Mutations in a minibinder against holo-[acyl-carrier-protein] synthase

A lone cysteine, set in a short loop between two strands, marked the site studied on holo-[acyl-carrier-protein] synthase from Eubacteriales. Most of the site was made of strands, with polar and hydrophobic side chains intermixed. All structures and shifts in binding described here came from computation, not experiment.

Target sequence: MVKGVGTDIIEISRIKRAIEKTNFINRVFTENEIEYLKNKNVESAAGYFAAKEAVSKALGTGIKGFSFKDIEILKRDGAPYVVLHRGAKKIAEEKEIKNIQISISHCREYAVAFVVMEG

Starting binder, 94 residues: GDVHVEMSNLSKMSKSAVKVAKKILKAMQKAFKNGKMPTSKSLAKAASSGKPFPFSFSMDKKKVTKKNKKEMLKMLKAQLKVLDKREAELDAAQ

Folding the sequences together gives this model.
């Protein structure tokens, strides 16, 4: 049963500017994500950020009561998957969410994440 | 413009979830093709099967332009292609 859907479309230039101006990377991304992203283009970081936003939308809360780091995007065999921690994990458990599927894409100027949660 | 796609592994996605996702993405395509911003309300209505679920959509730009329309349609096509592949896998497994 579909329990939530989230979609976020962001300008890659916004993420490029955020990375340049603040400690954005360390506030938003986990150590595992930083390790993965350190040798990737800004488009990949924008996709991961869009993914965190889309997950929070699918939970029905937005980023509220937990941090972006509570939503972790990892890779397995070249495919991303979502791990929830702390406050985000509690919300997912309360909603009886059992599976989270995610699609991340980008073009030259935009990144898109699409998230479906099932229970 | 090249589209780069990092697709998740959708192997656990159920047939009903694929259908819901396709309805939403197709409604987004239709809105962008017509020069209109999709809204969370309109997309949720397009996906409705009589049971509501949380849905939210956002985009950094507030307006559909010729430039962002082309890029959005490319990315939506890529996402739908992945869902079409998953649906074919589910159909073949029956």
């Amino acid at each position: 049963m579909v329990k939530g859907v989230g979609t976020d479309i962001i300008e890659i230039s916004r993420i490029k500017r955020a990375i340049e101006k603040t400690n954005f990377i360390n506030r938003v991304f986990t150590e595992n994500e930083i390790e993965y992203l350190k040798n990737k283009n800004v488009e990949s970081a924008a996709g991961y950020f869009a993914a965190k936003e889309a997950v929070s939308k699918a939970l029905g809360t937005g980023i509220k009561g937990f941090s972006f780091k509570d939503i972790e995007i990892l890779k397995r065999d070249g495919a991303p998957y979502v791990v929830l921690h702390r406050g985000a994990k509690k919300i997912a458990e309360e909603k009886e969410i059992k599976n989270i599927q995610i699609s991340i894409s980008h073009c030259r100027e935009y990144a898109v994440a699409f998230v479906v949660m099932e229970g | 413009g090249d589209v780069h796609v990092e697709m998740s592994n959708l192997s656990k996605m159920s047939k009903s979830a694929v259908k819901v996702a396709k309805k939403i993405l197709k409604a987004m395509q239709k809105a962008f093709k017509n020069g209109k911003m999709p809204t969370s309300k309109s997309l949720a209505k397009a996906a409705s099967s009589g049971k509501p679920f949380p849905f939210s959509f956002s985009m950094d730009k507030k307006k559909v332009t010729k430039k962002n329309k082309k890029e959005m349609l490319k990315m939506l096509k890529a996402q739908l292609k992945v869902l079409d592949k998953r649906e074919a896998e589910l159909d073949a497994a029956q």

The binder's first strand paired with the target backbone from Ile102 to His106, and its second strand and flanking loops paired with Val5 to Ile9. Its first helix covered target Phe114, and its third lay against the loop holding Cys107. This design served as the initial running best.

The first design carried glutamine in place of Phe55, in the binder's second strand, and computed binding went up. Phenylalanine had rested against target Val5, which glutamine only brushed. Elsewhere, binder Met37 and Pro38 reached target Ile9, and Met37 also met Tyr110, although binder Lys61 lost its salt bridge to Glu11. The benefit may have come from this repacking. The mutation was carried forward in the new running best.

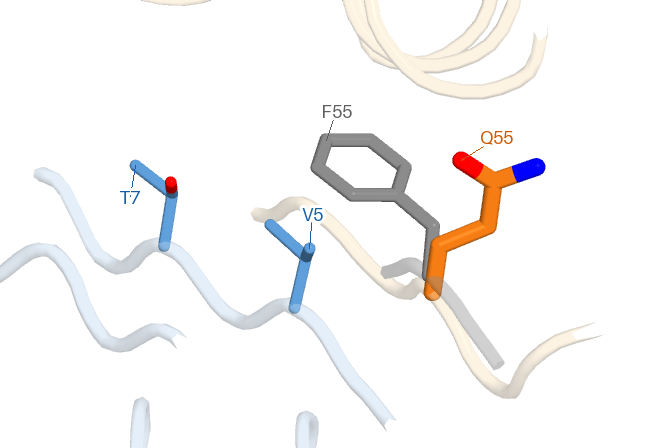
Glutamine in place of Phe55 near target Val5 and Thr7, with the old side chain gray, the new one orange and target residues blue. Here and below, any dashes link polar atoms that lie close in one sampled model; the discussion ignores those that don't recur across predictions.

With glutamine in place of Lys62, in a binder loop, computed binding stayed about the same. Lysine had touched target Glu11 and Tyr110, whereas glutamine kept only Tyr110. A positive charge beside Glu11 seemed to add little, and the running best stood.

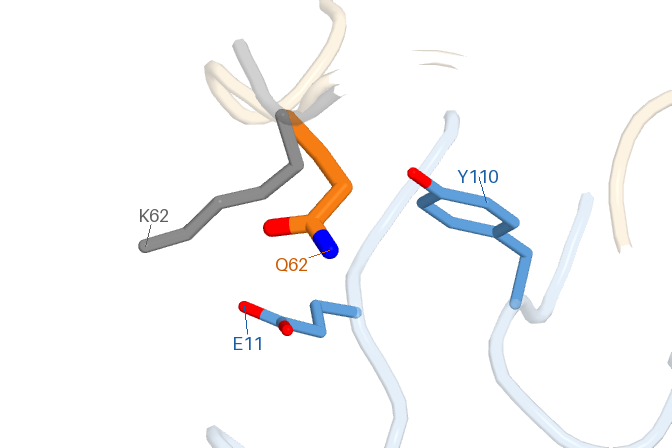
Glutamine in place of Lys62, with target Glu11 and Tyr110.

Lysine in place of Ser58, in the second strand, left the design about as likely to bind, by the model. Serine had formed backbone hydrogen bonds with target Thr7 and Ile9 and further hydrogen bonds with Asp8 and Lys57. Lysine retained just the Ile9 pairing, and the contacts did not explain why the losses cost so little. It was not adopted.

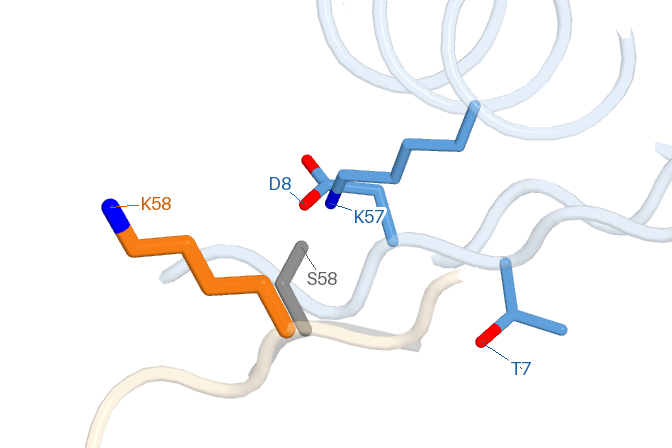
Lysine in place of Ser58, with target Thr7, Asp8 and Lys57.

Tyrosine in place of Glu6, in the first strand, made no appreciable difference to computed binding and was not kept. The salt bridge to target Lys75 became a packing contact, while the Pro80 contact and backbone pairing with Ile104 survived. The charge pair therefore appeared replaceable.

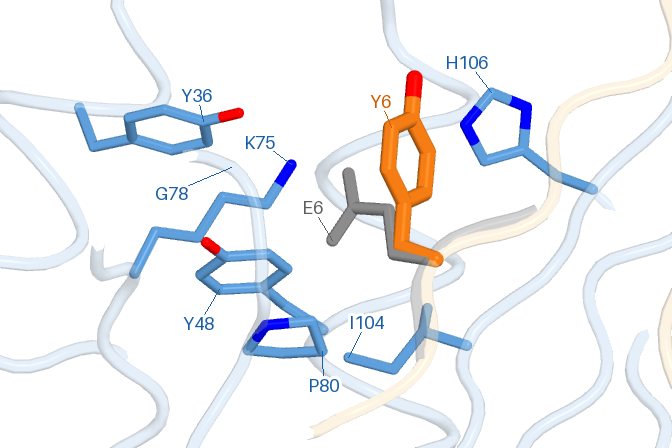
Tyrosine in place of Glu6, among target residues including Lys75, Pro80 and Ile104.

Tryptophan in place of Pro54, in the loop before the second strand, lowered computed binding. The large ring lay against target Gly4 and Gly60, but the backbone hydrogen bond from proline to target Val5 disappeared. Added surface contact probably failed to compensate for disturbed pairing at the entrance to the strand, and proline was retained.

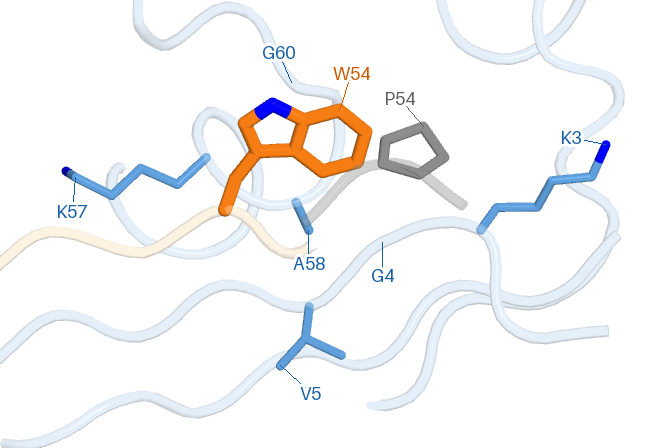
Tryptophan in place of Pro54 near target Gly4, Val5 and Gly60, with the old binder overlaid on the new pose.

A design with leucine in place of both Phe57 and Lys67 was less likely to bind, by the model, and was set aside. In the second strand, Leu57 kept target Val5 but lost Thr7. In the third helix, Leu67 removed a like-charge approach to target Arg108 and only grazed Tyr110. Binder Met28 and Met37 also lost their packing against the target. Removing the aromatic ring may have loosened this region, but neither mutation was tested alone.

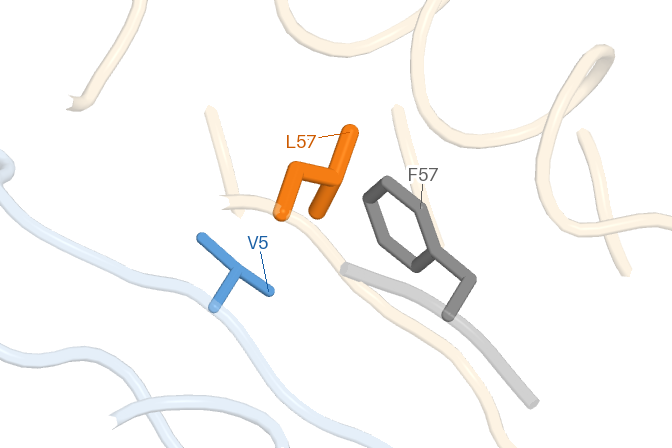
Leucine in place of Phe57 beside target Val5, with the old binder overlaid on the new pose.

Asparagine in place of Asp2, in the binder's opening loop, left computed binding essentially unchanged. Aspartate had only skimmed target His106, Cys107 and Arg108, and asparagine was similarly marginal beside His106 and Cys107. The position seemed too peripheral for its charge to matter, and the running best remained.

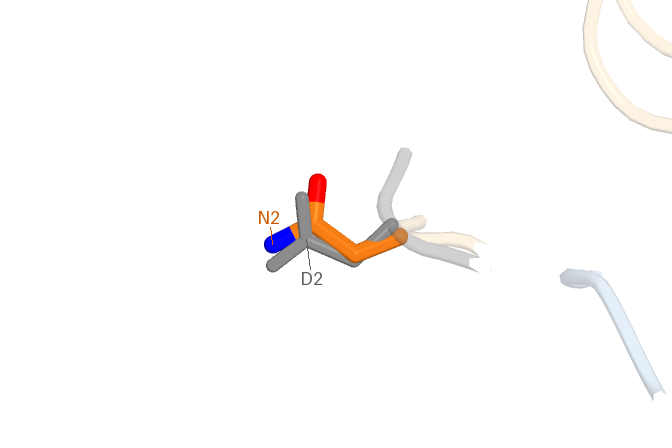
Asparagine in place of Asp2, with no target residue near enough to draw.

With glycine in place of Pro54, computed binding fell. The backbone hydrogen bond at this loop position moved from target Val5 to Thr7, suggesting a slip in strand alignment. Binder Ser14, Met28 and Met37 also lost interactions with target Glu118, Thr7 and Ile9, respectively. Proline's ring restricts the backbone and may have held an alignment that flexible glycine could not. The mutation was dropped.

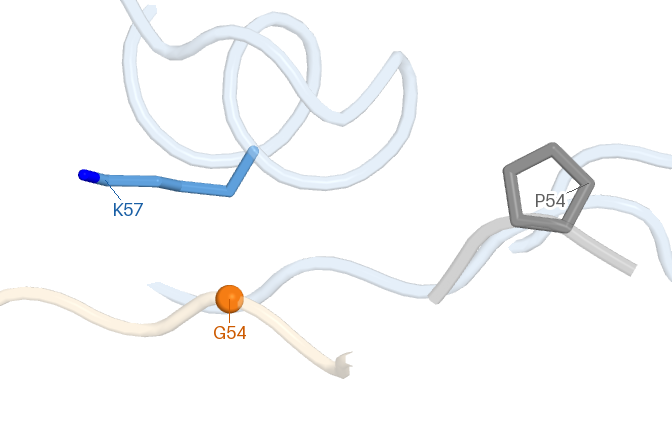
Glycine in place of Pro54 near target Lys57, with the old binder overlaid on the new pose.

Proline in place of Glu71, in the third helix, made the design far less likely to bind, by the model. Glutamate had lain against target Cys107 and hydrogen-bonded to the backbone of Arg108, while proline scarcely reached Cys107 and Glu109. Packing by binder Met37 and Pro38 was lost too. Proline lacks a backbone amide hydrogen, so it plausibly distorted the helix besides removing a polar anchor. Glutamate stayed.

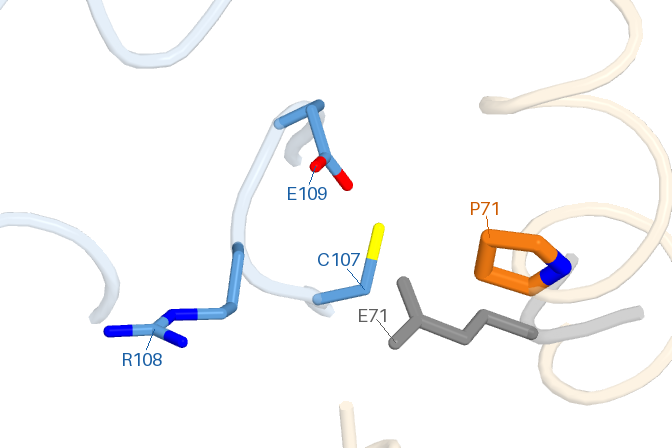
Proline in place of Glu71, with target Cys107, Arg108 and Glu109.

The next design combined histidine in place of Glu6 with glutamine in place of Lys12, and computed binding held roughly steady. Histidine gave up the salt bridge to target Lys75 but preserved the Pro80 contact and Ile104 pairing. At loop position 12, either side chain made only glancing contact with target Asn99, Gln101 and Glu118. Neither charge seemed essential, and neither mutation was carried forward.

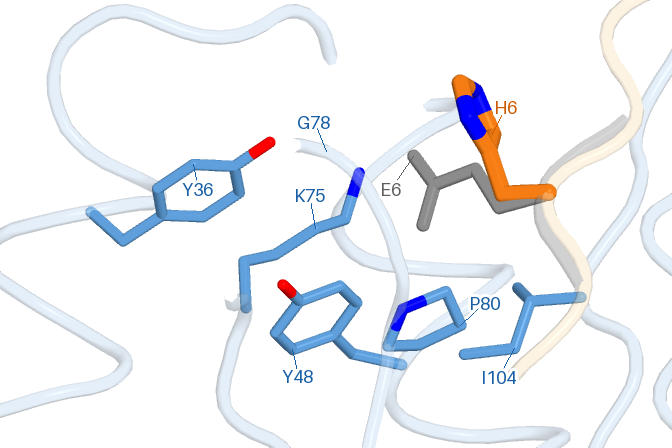
Histidine in place of Glu6, among target residues including Lys75, Pro80 and Ile104.

Histidine in place of Glu6 together with aspartate in place of Phe57 sent computed binding down, and the pair was discarded. His6 behaved as before, but Asp57 had no lasting contact where phenylalanine had covered target Val5 and Thr7. Neighbouring binder Ser56 and Ser58 lost backbone bonds to Thr7 and Ile9, respectively. Since histidine had been tolerated earlier, the likelier cause was exchanging a hydrophobic ring for a small, charged residue that favors strands poorly.

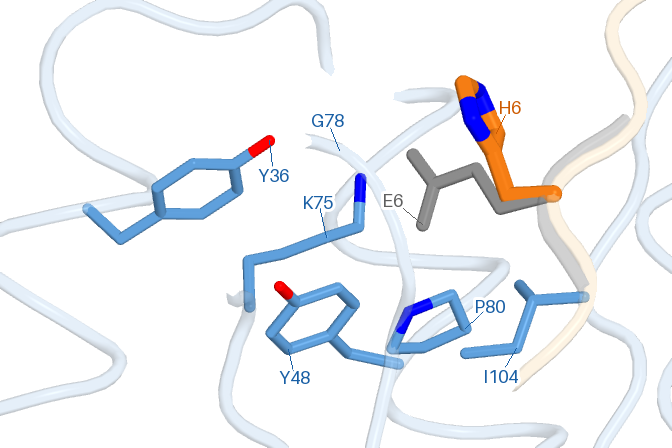
Histidine in place of Glu6, with nearby target residues including Tyr36, Lys75 and Pro80.

Alanine in place of Val20, combined with asparagine in place of Ser58, reduced computed binding. In the first helix, alanine lost valine's faint contact with target Val2 and Val5. Asn58 lost serine's hydrogen bonds and merely brushed target Asp8 and Lys57, while binder Ser56 came unpaired from Thr7. The second strand appeared to have loosened, though this design alone could not show which mutation was responsible. Both were dropped.

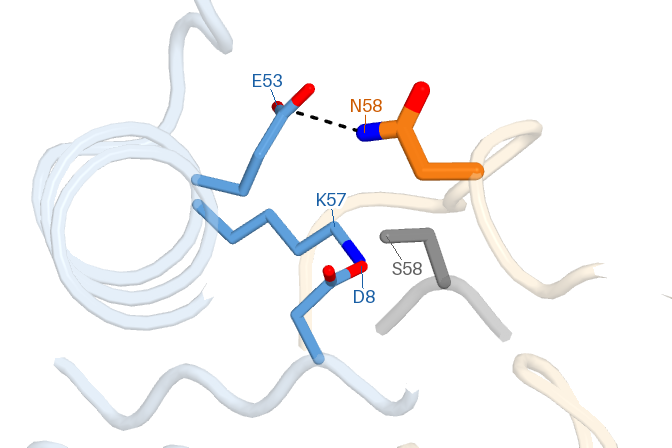
Asparagine in place of Ser58 near target Asp8, Glu53 and Lys57, with the old binder overlaid on the new pose.

With leucine in place of Met75, in the third helix, the design was less likely to bind, by the model, and was not kept. Both side chains touched target Ser105 and His106, but leucine exchanged Cys107 for Val112, and binder Pro38 left target Ile9. Leucine's shape may have fitted less well, although these modest contact changes gave no clear explanation.

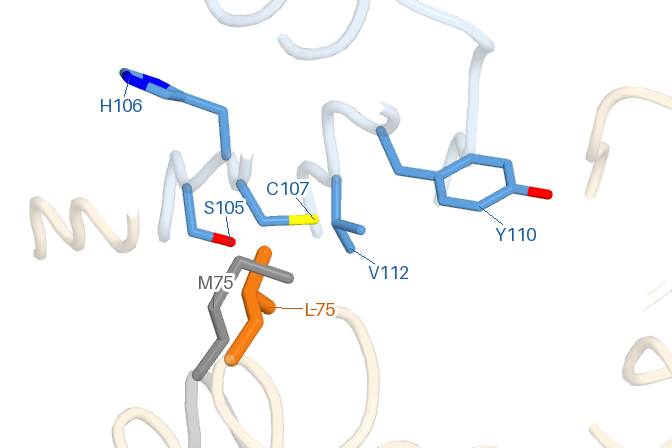
Leucine in place of Met75, with target Ser105, His106, Cys107, Tyr110 and Val112.

Asparagine in place of Ser58, this time alone, left computed binding about level, and the running best stood. It kept the hydrogen bond to target Asp8 and the pairing with Ile9, while losing the bonds to Thr7 and Lys57. As with lysine here, the Ile9 pairing may have sufficed. The earlier decline thus pointed to binder Ala20, either by itself or in combination with Asn58.

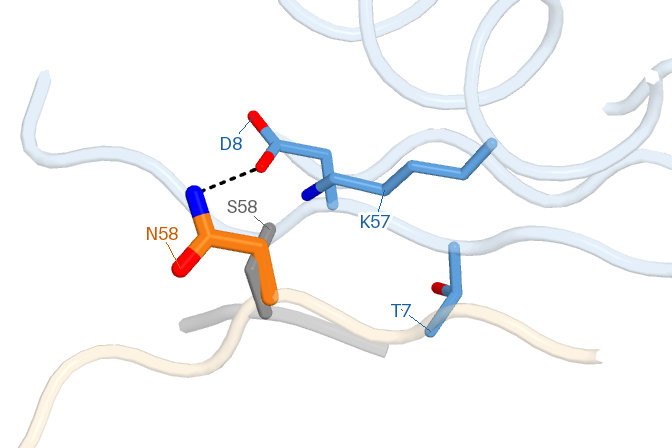
Asparagine in place of Ser58, with target Thr7, Asp8 and Lys57.

When tyrosine in place of Pro54 was paired with glutamine in place of Ser58, computed binding went down. Tyrosine leaned on target Lys57 and Gly60 but lost the backbone bond to Val5. Glutamine hydrogen-bonded to target Asp8 and Glu53, touched Ile10, and paired with Ile9 and Glu11 instead of Thr7 and Ile9. Binder Ser14, Met28 and Met37 lost contacts as well. A shifted strand may have outweighed the new interactions, and neither mutation was retained.

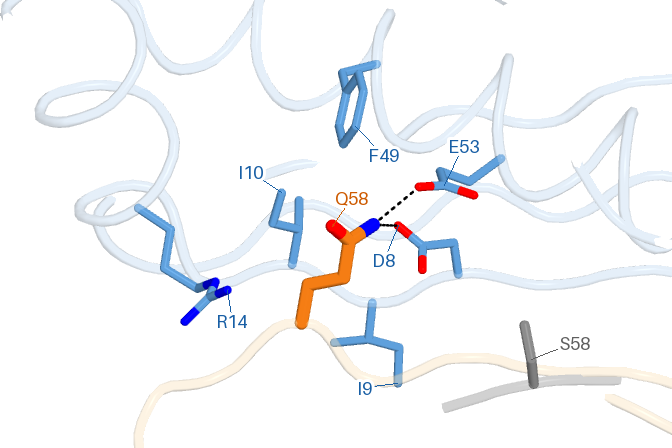
Glutamine in place of Ser58 near target Asp8, Ile9, Ile10 and Glu53, with the old binder overlaid on the new pose.

Glutamine in place of Glu6 gave a design about as likely to bind as the running best, by the model, and was not adopted. A neutral hydrogen bond to target Lys75 replaced the salt bridge. The Pro80 contact and Ile104 pairing persisted, as with tyrosine and histidine, which probably explained the tolerance of this strand position.

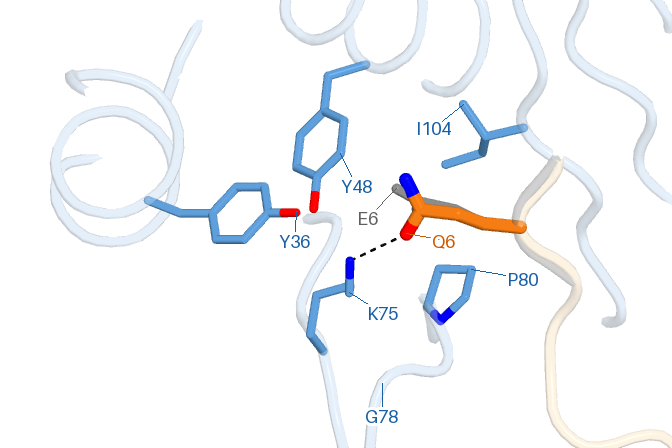
Glutamine in place of Glu6, among target residues including Lys75, Pro80 and Ile104.

Phenylalanine in place of Ser8, in the loop after the first strand, decreased computed binding. It added contacts with target Gln101, Ser103 and Phe114 and kept the backbone pairing with Ile102. However, the serine hydroxyl's bond to the Ile102 backbone was gone, and binder Met28 lost target Thr7. A small hydrogen-bonding group seemed to suit this spot better than bulk, and serine remained.

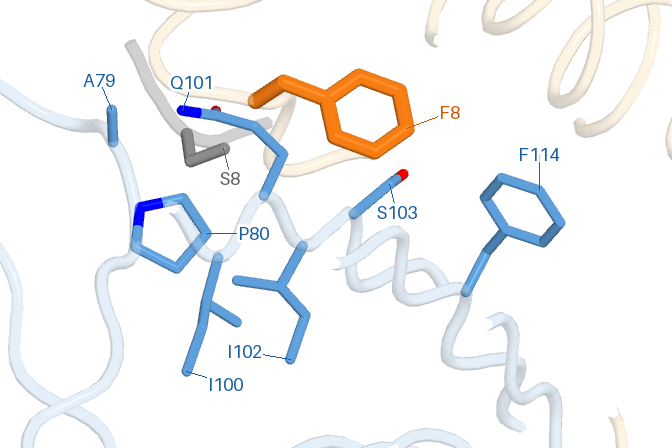
Phenylalanine in place of Ser8, among target residues including Gln101, Ile102, Ser103 and Phe114.

A design with serine in place of His4 and isoleucine in place of Met75 was more likely to bind, by the model, and became the running best. In the first strand, Ser4 preserved both pairing and packing with target His106. In the third helix, Ile75 kept target Ser105 and His106 but released Cys107, which binder Val3 now touched. Binder Gln79 gained a hydrogen bond to target Ser105, and the Glu6 backbone gained one to Ser103, although binder Val5 and Pro38 lost contacts. Strand and helix may have settled more favorably together, but the gain could not be assigned to either mutation.

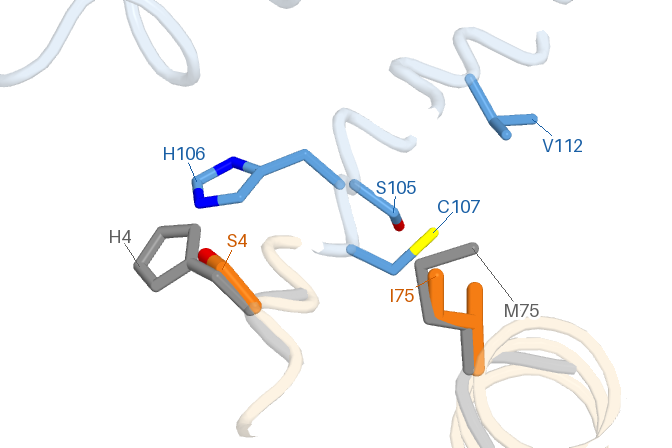
Isoleucine in place of Met75 and serine in place of His4, with target Ser105, His106, Cys107 and Val112.

On this new background, glycine in place of Pro54 lowered computed binding and was rejected. Proline had sat against target Gly4 and Gly60 and paired with Val5, whereas glycine only skimmed Val5, Gly6, Lys57 and Ala58. Binder Ser56 also lost its backbone bond to Val5, and Met28 and Met37 lost contacts. This again suggested that proline helped position the second strand.

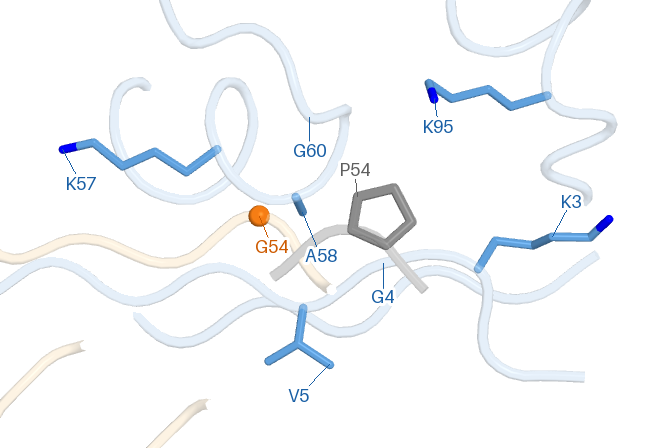
Glycine in place of Pro54, among target residues including Gly4, Val5, Lys57 and Gly60.

The best design overall carried serine in place of His4, glutamine in place of Phe55 and isoleucine in place of Met75. It was more likely to bind than the starting design, by the model, and its interface was predicted with confidence.

Final binder: GDVSVEMSNLSKMSKSAVKVAKKILKAMQKAFKNGKMPTSKSLAKAASSGKPFPQSFSMDKKKVTKKNKKEMLKILKAQLKVLDKREAELDAAQ

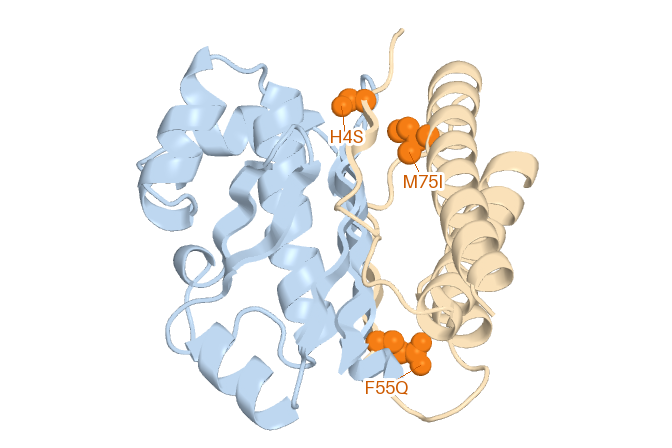
The whole final complex, with the target pale blue, the binder pale orange and side chains that differ from the start as orange spheres.

The predictions favored a binder that kept backbone pairing along both target strands: binder positions 4, 6 and 8 with target His106, Ile104 and Ile102, and positions 54, 56, 58 and 60 with the stretch from Val5 to Ile9. Among the side chains tried, they preferred a small hydroxyl at binder position 8, rigid proline at 54, an aromatic ring at 57, and glutamate at 71 reaching the backbone of target Arg108. They also favored glutamine over phenylalanine at 55, and serine at 4 together with isoleucine at 75. Hydrophobic binder residues covered target Phe114 (Ala21, Ile24 and Leu25) and the Ile9 and Tyr110 patch (Met37, Met59 and Met72), although these were never varied.

Binder positions 2, 6, 12 and 62 tolerated loss of charge, and 58 accepted lysine or asparagine alone, all without predicted gain. The predictions argued against glycine or large rings at 54, phenylalanine at 8, leucine at 75 and, most strongly, proline at 71 in the third helix. Leucine or aspartate at 57 and alanine at 20 were also disfavored, though seen only in paired mutations. Extra side-chain contact did not raise computed binding when it came at the expense of strand alignment.